The target is the bacterial ribonuclease VapC.

Target sequence: MICYLDTSALVKLYVREPGSEMVRKLVDEASVVATSKVAYPEARAALARGFRDGLLEEKDYRQVVVALQNDWPRYLVLEVSDSLAWLAGELAEKHRLRGFDAIHLAAALTLKTQVKGRVVAACFDDRLWEALCAVDLEVVPEVKPSLLLSG

Starting minibinder: QRPPRPIRNPRIKEELKRALAELQAELAEARAANPGDQAGRDIRPNPAFIASENFDVDDFLAVMEIYFGSAPELFARLRAEADRLAEEEAQ

The structures and binding changes described here are computational predictions, not laboratory measurements.

What happens when the binder takes on Ile43Leu and Phe49Met? Ile43, in a loop, rests against the target's Leu76, while Phe49, in the second helix, lies against the target's Arg74. The pair is predicted to improve binding greatly, and this mutant becomes the working design. Leu43 now meets target Leu78, Met49 reaches target Val32 as well as Arg74, and the binder's Pro45 settles onto Leu76. The new side chains may fit the target's hydrophobic strand residues better, though neither can be credited alone.

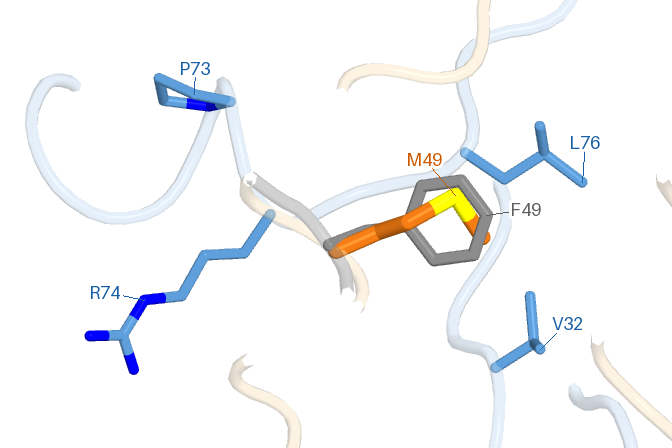
Phe49Met, with the old side chain in gray, the new one in orange, and target residues Val32, Pro73, Arg74 and Leu76 in blue. Throughout, dashed lines are the polar contacts of just the one model drawn; the description keeps to bonds found in a majority of the models.

How do Arg41His and Leu43Val fare together? In the binder's loop, Arg41 only grazes target Glu79, and Leu43 sits against target Leu78. The mutant underperforms in silico and is set aside. His41 remains peripheral, Val43 merely skims target residues 76 to 78, and the binder's Ala48 and Met49 lose contact with target Pro73 and Arg74, respectively. Valine may be too short to reach the strand well.

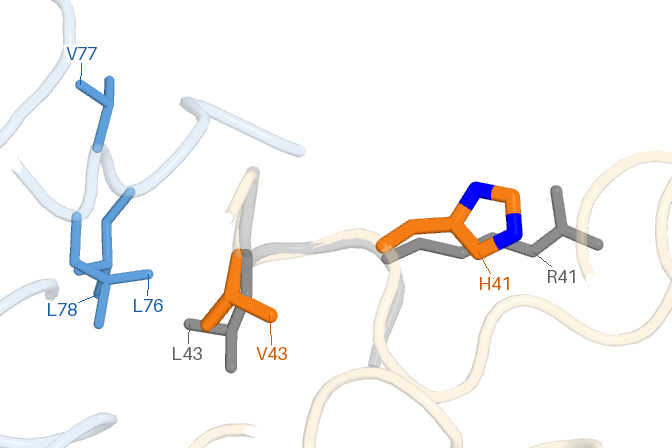
Leu43Val and Arg41His, shown with the target's Leu76, Val77 and Leu78.

What does Ser52Gln do? This binder loop serine makes only faint contact with the target's Ala30 and Ser31. The mutation is predicted to stabilize the complex substantially and joins the working design. Gln52 hydrogen-bonds to the target backbone at Val27 and Ala30 and lies against Ser31. Elsewhere, the binder's Arg44 gains contact with target Val77, its Ala48 replaces Met49 against target Arg74, and its Glu53 approaches target Asp28. Glutamine's extra length probably brings its amide to backbone groups that serine cannot reach.

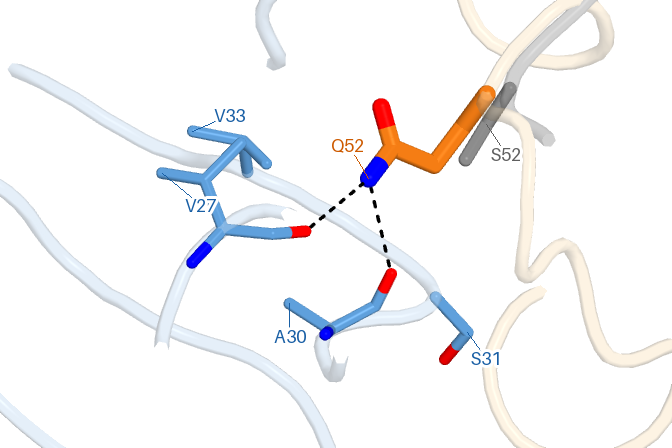
Ser52Gln beside target residues Val27, Ala30, Ser31 and Val33.

What follows from replacing two aromatic rings, through Phe55Met and Phe60Ala? Loop residue Phe55 brushes target Ser31, and Phe60, in the third helix, brushes target Val32. The change is predicted to impair binding severely and is dropped. The binder cannot be placed reliably, so there are no new contacts to interpret. With so little direct contact to lose, one possibility is that removing a ring disturbs the binder's own fold.

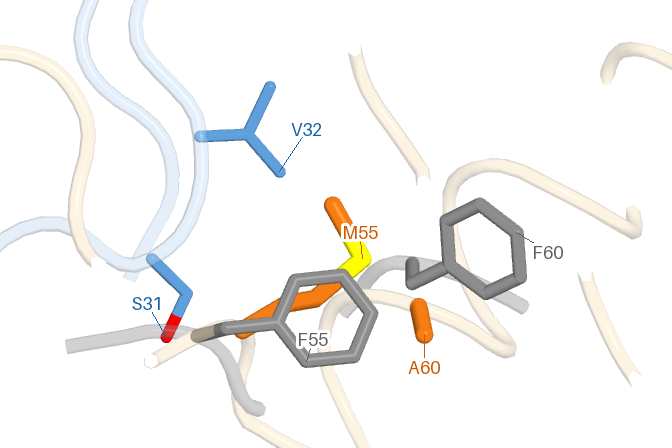
Phe55Met and Phe60Ala, with the target's Ser31 and Val32.

How does the complex respond to Asp42Ala and Met49Leu? The binder's loop residue Asp42 pairs its backbone with that of target Glu79 and hydrogen-bonds to target Ser81, while Met49 touches target Val32. The modelled interface deteriorates sharply, so the working design stands. Ala42 keeps the backbone pairing but loses Ser81. Leu49 gives up Val32 and only skims target Pro73 and Arg74, and the binder's Asp59 no longer rests on target Met1. Branched leucine may lack methionine's reach, although the two mutations cannot be separated.

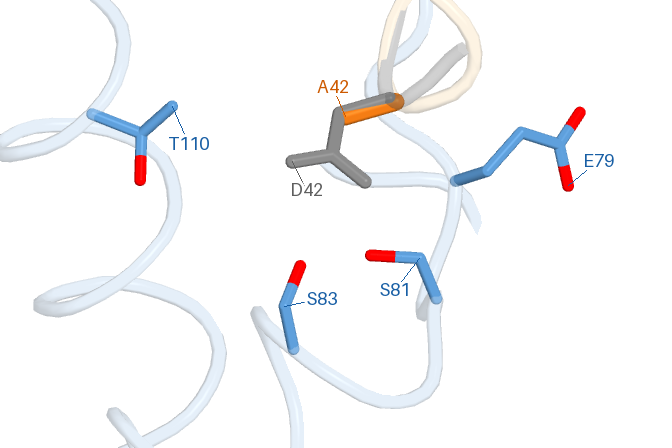
Asp42Ala with target residues Glu79, Ser81, Ser83 and Thr110.

What about Asn54His on its own? In the working design, this loop asparagine lies against target Glu29 and hydrogen-bonds to its backbone. The mutation is predicted to diminish binding greatly and is not kept. His54 makes the same kinds of contact with the neighboring target residue, Asp28. That small shift does not explain so large a loss, but a ring may suit this loop less well than a compact amide.

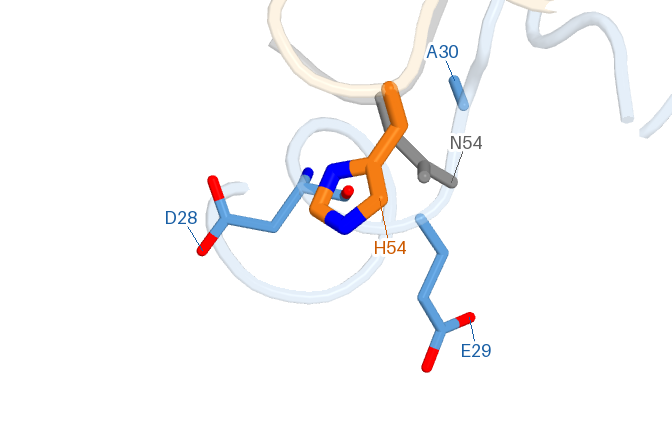
Asn54His next to the target's Asp28, Glu29 and Ala30.

What is the effect of Ala51Asp? Ala51, in the binder's second helix, lightly touches target Arg74. Predicted binding is essentially unchanged, and alanine stays. Asp51 also only grazes the arginine, while the binder's Asp59 loses its packing against target Met1. Opposite charges can attract, but no salt bridge forms here, which may be why nothing is gained.

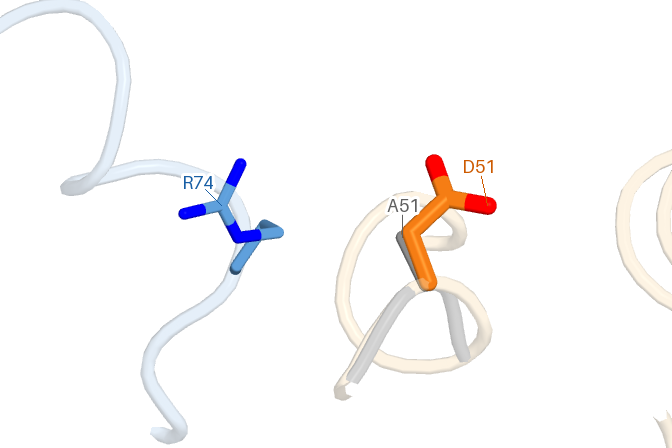
Ala51Asp and the target's Arg74.

And Asn46Glu combined with Ala51Gly? The binder's loop residue Asn46 rests on target Pro73, and Ala51 is at the fringe of target Arg74. This mutant underperforms badly in silico and is discarded. No dependable bound arrangement emerges. Glycine might loosen the helix, or the longer, charged glutamate might fit poorly against the proline, but both are conjecture.

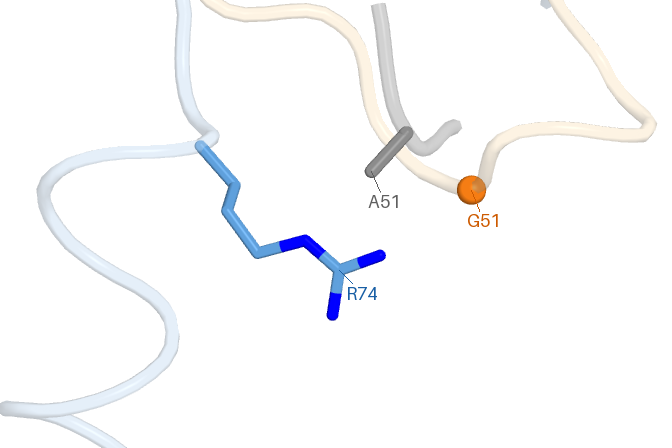
Ala51Gly, shown with target Arg74.

What do Asn46Ile and Gln52Trp bring? Both are binder loop positions, with Asn46 touching target Pro73 and Gln52 bonding to the target backbone at Val27 and Ala30. The pair is predicted to destabilize the complex strongly and is left behind. The binder shifts, and neither new side chain keeps a consistent contact. Its Met49 now meets target Tyr75 and Leu76, and its Ala51 pairs backbones with target Ser31, but its Asp42 and Leu43 let go of target Glu79, Ser81 and Leu78. Bulky tryptophan probably cannot reproduce glutamine's hydrogen bonds, though Ile46 may contribute too.

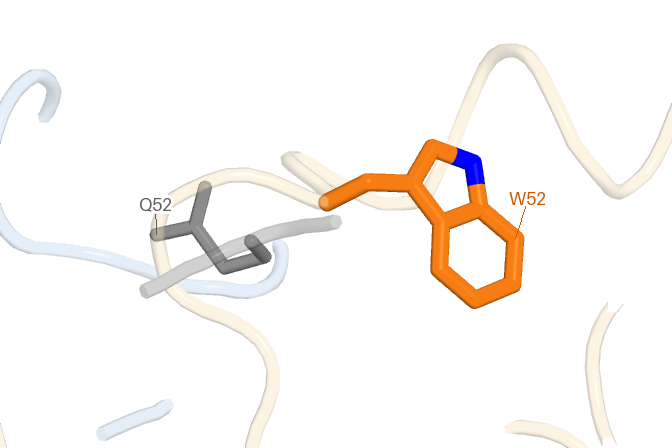
Gln52Trp, with the earlier binder superimposed on the mutant's pose.

How does the design fare with Asp42Ser and Asp59Ile? Asp42 hydrogen-bonds to target Glu79 and Ser81. Asp59, in the third helix, contacts target Met1, Ile2 and Ser31, with hydrogen bonds to Ser31 and the Met1 backbone. The mutant performs about the same in silico and is not adopted. Ser42 retains only the backbone pairing with Glu79, Ile59 keeps the packing without the hydrogen bonds, and the binder's Glu53 moves away from target Asp28. Either the lost bonds matter little or the other changes offset them.

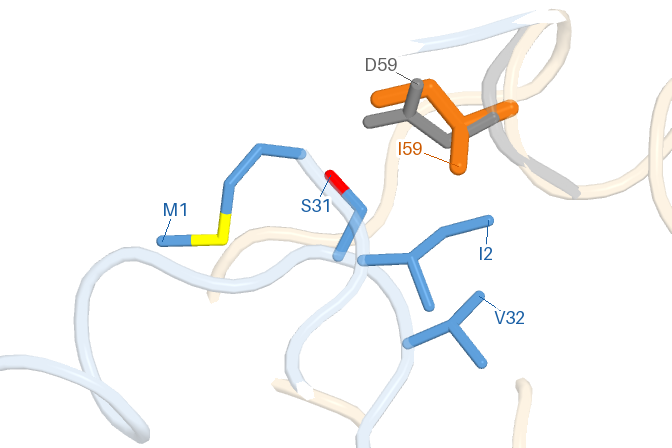
Asp59Ile among target residues Met1, Ile2, Ser31 and Val32.

What does Glu53Pro change? This binder loop glutamate sits near target Asp28, another negative charge. Predicted binding holds roughly level, and the working design keeps Glu53. Proline removes the like-charge pairing and just brushes target Arg74. The repulsion may be mild to begin with, or a stiffer backbone may cancel the relief.

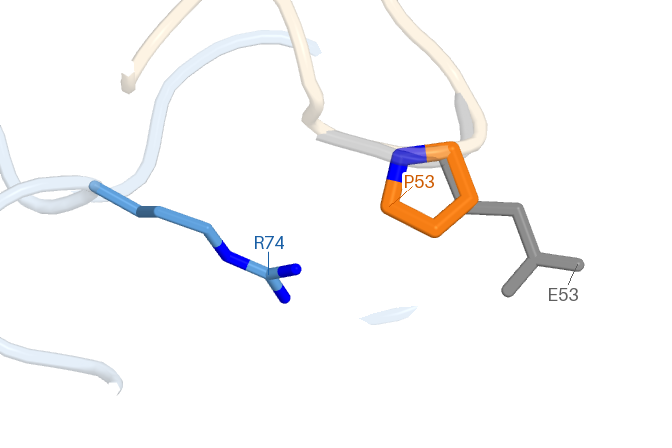
Glu53Pro with the target's Arg74.

What comes of Phe60Val and Ile66Met, both in the third helix? Phe60 grazes target Val32, and Ile66 leans on target Gln114. The modelled interface deteriorates markedly, and neither mutation is retained. Both new residues keep much the same contacts. Elsewhere, binder residues 55 and 56 engage target Ser31 and binder Val63 reaches target Ile2, but the binder's Ala48 leaves target Pro73 and its Asn54 loses the bond to target Glu29. The local contacts offer no explanation. Since Phe60Ala also appears in a poor mutant, this ring may support the binder's shape.

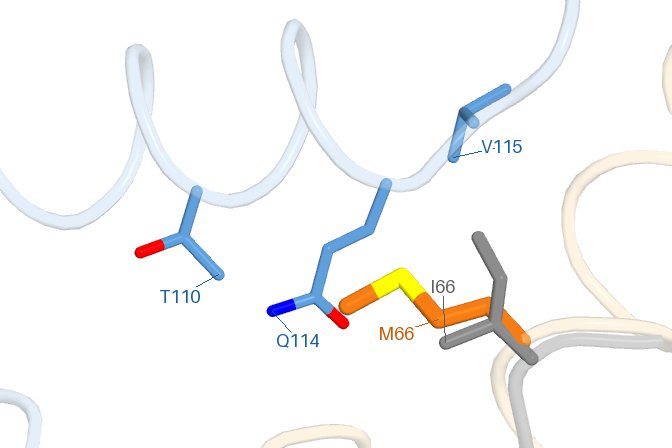
Ile66Met near target residues Thr110, Gln114 and Val115.

How does Val63Phe play out? Val63, in the binder's third helix, sits against Leu76 on a target strand. The mutation is predicted to impair binding severely, so valine stays. The model finds no trustworthy placement for the binder. Both side chains are hydrophobic, so size is the likely difficulty, with too little room for a ring between helix and target.

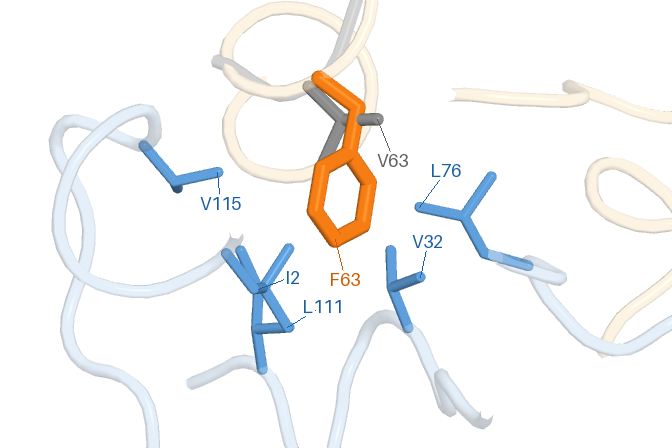
Val63Phe with the target's Ile2, Val32, Leu76, Leu111 and Val115.

What happens with Gln52Phe alone? The binder's Gln52 lies against target Ser31 and bonds to the backbone of target Val27 and Ala30. The swap is predicted to diminish binding drastically and is rejected. The binder's position becomes uncertain. Phenylalanine's side chain cannot make those hydrogen bonds, and together with the serine and tryptophan variants, this suggests that the site needs both reach and a polar tip.

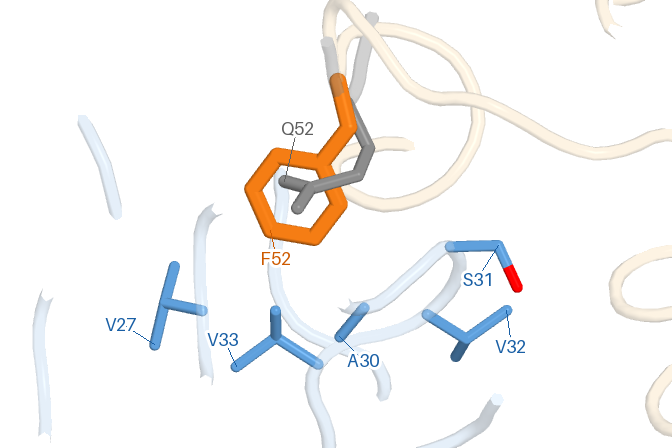
Gln52Phe overlaid on the earlier design's pose, with target Val27, Ala30, Ser31, Val32 and Val33.

Where do Asp42Glu and Leu43Pro lead? In the binder's loop, Asp42 bonds to target Glu79 and Ser81, and Leu43 contacts target Leu78. They are predicted to destabilize the complex greatly and are not carried forward. No reliable bound structure results. Proline restricts the backbone and lacks leucine's reach, so it may distort the stretch that runs along the target's strand, although Glu42 could share the responsibility.

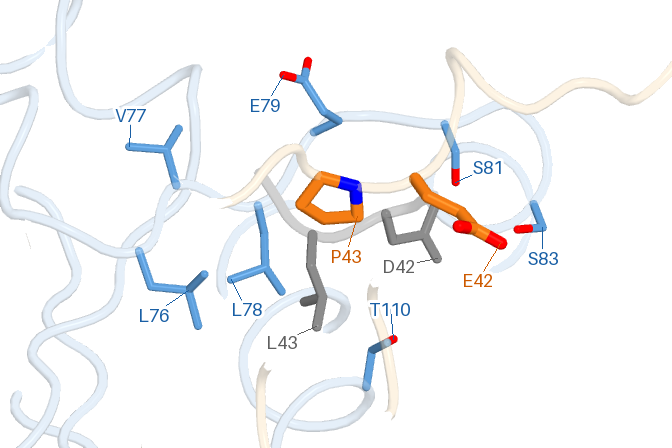
Asp42Glu and Leu43Pro with target residues including Leu76, Val77, Leu78, Glu79 and Ser81.

What about Asn54Arg with Phe55His? In this binder loop, Asn54 bonds to the backbone of target Glu29, and Phe55 skims target Ser31. The mutant underperforms by a wide margin in silico, leaving the working design in place. Arg54 only grazes target Asp28 and Ser31, and His55 stays peripheral. The binder's Ala48, Met49 and Gln52 also lose their respective contacts with target Arg74, Val32 and Val27. As with Asn54His, a larger residue at 54 may unsettle the loop.

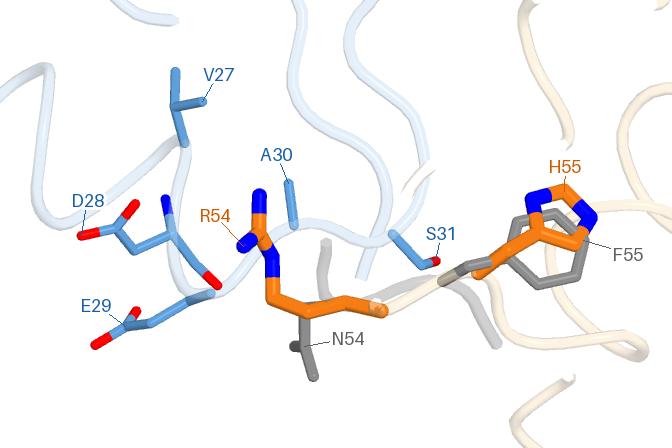
Asn54Arg and Phe55His beside the target stretch from Val27 to Ser31.

What do Pro45Val and Phe55Leu do together? Both lie in binder loops, Pro45 against target Leu76 and Phe55 in light contact with target Ser31. The pair is predicted to boost binding and enters the working design. Val45 and Leu55 themselves only brush those same target residues. However, the binder's Leu43 gains target Leu76, its Val63 gains target Ile2, and its Asp56 backbone bonds to target Ser31. Meanwhile, its Glu53 moves away from target Asp28 and its Asp59 leaves Ile2. The benefit may come from neighbors settling into place, and it cannot be assigned to either mutation.

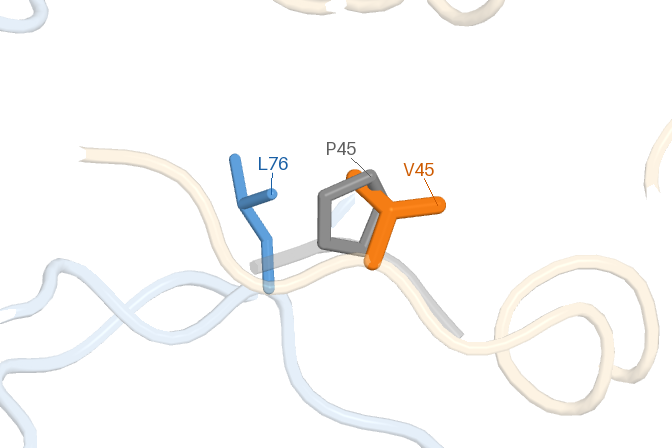
Pro45Val and the target's Leu76.

This mutant is the best design overall. It carries Ile43Leu, Pro45Val, Phe49Met, Ser52Gln and Phe55Leu, far outperforms the starting binder in silico, and has a confidently modelled interface.

Final sequence: QRPPRPIRNPRIKEELKRALAELQAELAEARAANPGDQAGRDLRVNPAMIAQENLDVDDFLAVMEIYFGSAPELFARLRAEADRLAEEEAQ

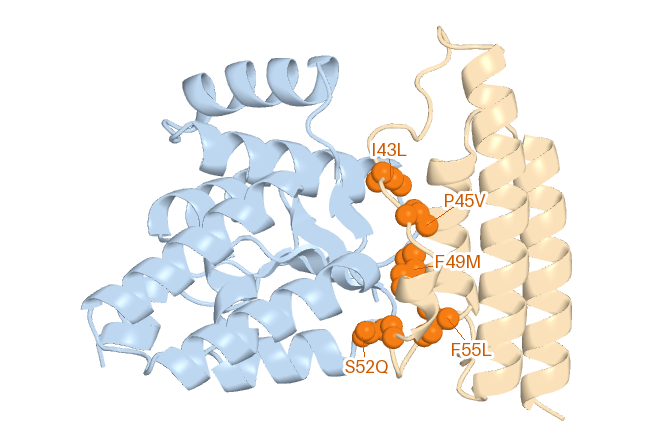
The whole final complex, with the target in pale blue, the binder in pale orange, and side chains that differ from the start as orange spheres.

So what does VapC want from a binder? The predictions favor a loop that pairs its backbone with the target's, binder Asp42 with target Glu79 and binder Arg44 with target Val77, with Arg44 adding a salt bridge to Glu79. They also favor nonaromatic hydrophobic side chains of suitable length: leucine at binder position 43 for target Leu76 and Leu78, methionine at 49 for target Val32, and a compact valine at 63 for target Ile2, Val32 and Leu76. Around these, the binder's Asn46 and Ala48 cover target Pro73, and its Ile66 meets target Gln114 and Val115.

Along the target's backbone from Val27 to Ser31, the predictions favor amides, with glutamine at binder position 52 and asparagine at 54, each supported by single mutations. Binder Asp59 bonds to target Met1 and Ser31, though packing may suffice there. The clearest things to avoid are rings at binder positions 52, 54 and 63. Valine or proline at 43 and a smaller residue in place of Phe60 also look unfavorable, on the weaker evidence of paired mutations. Adjusting charge at binder positions 51 and 53 makes little predicted difference.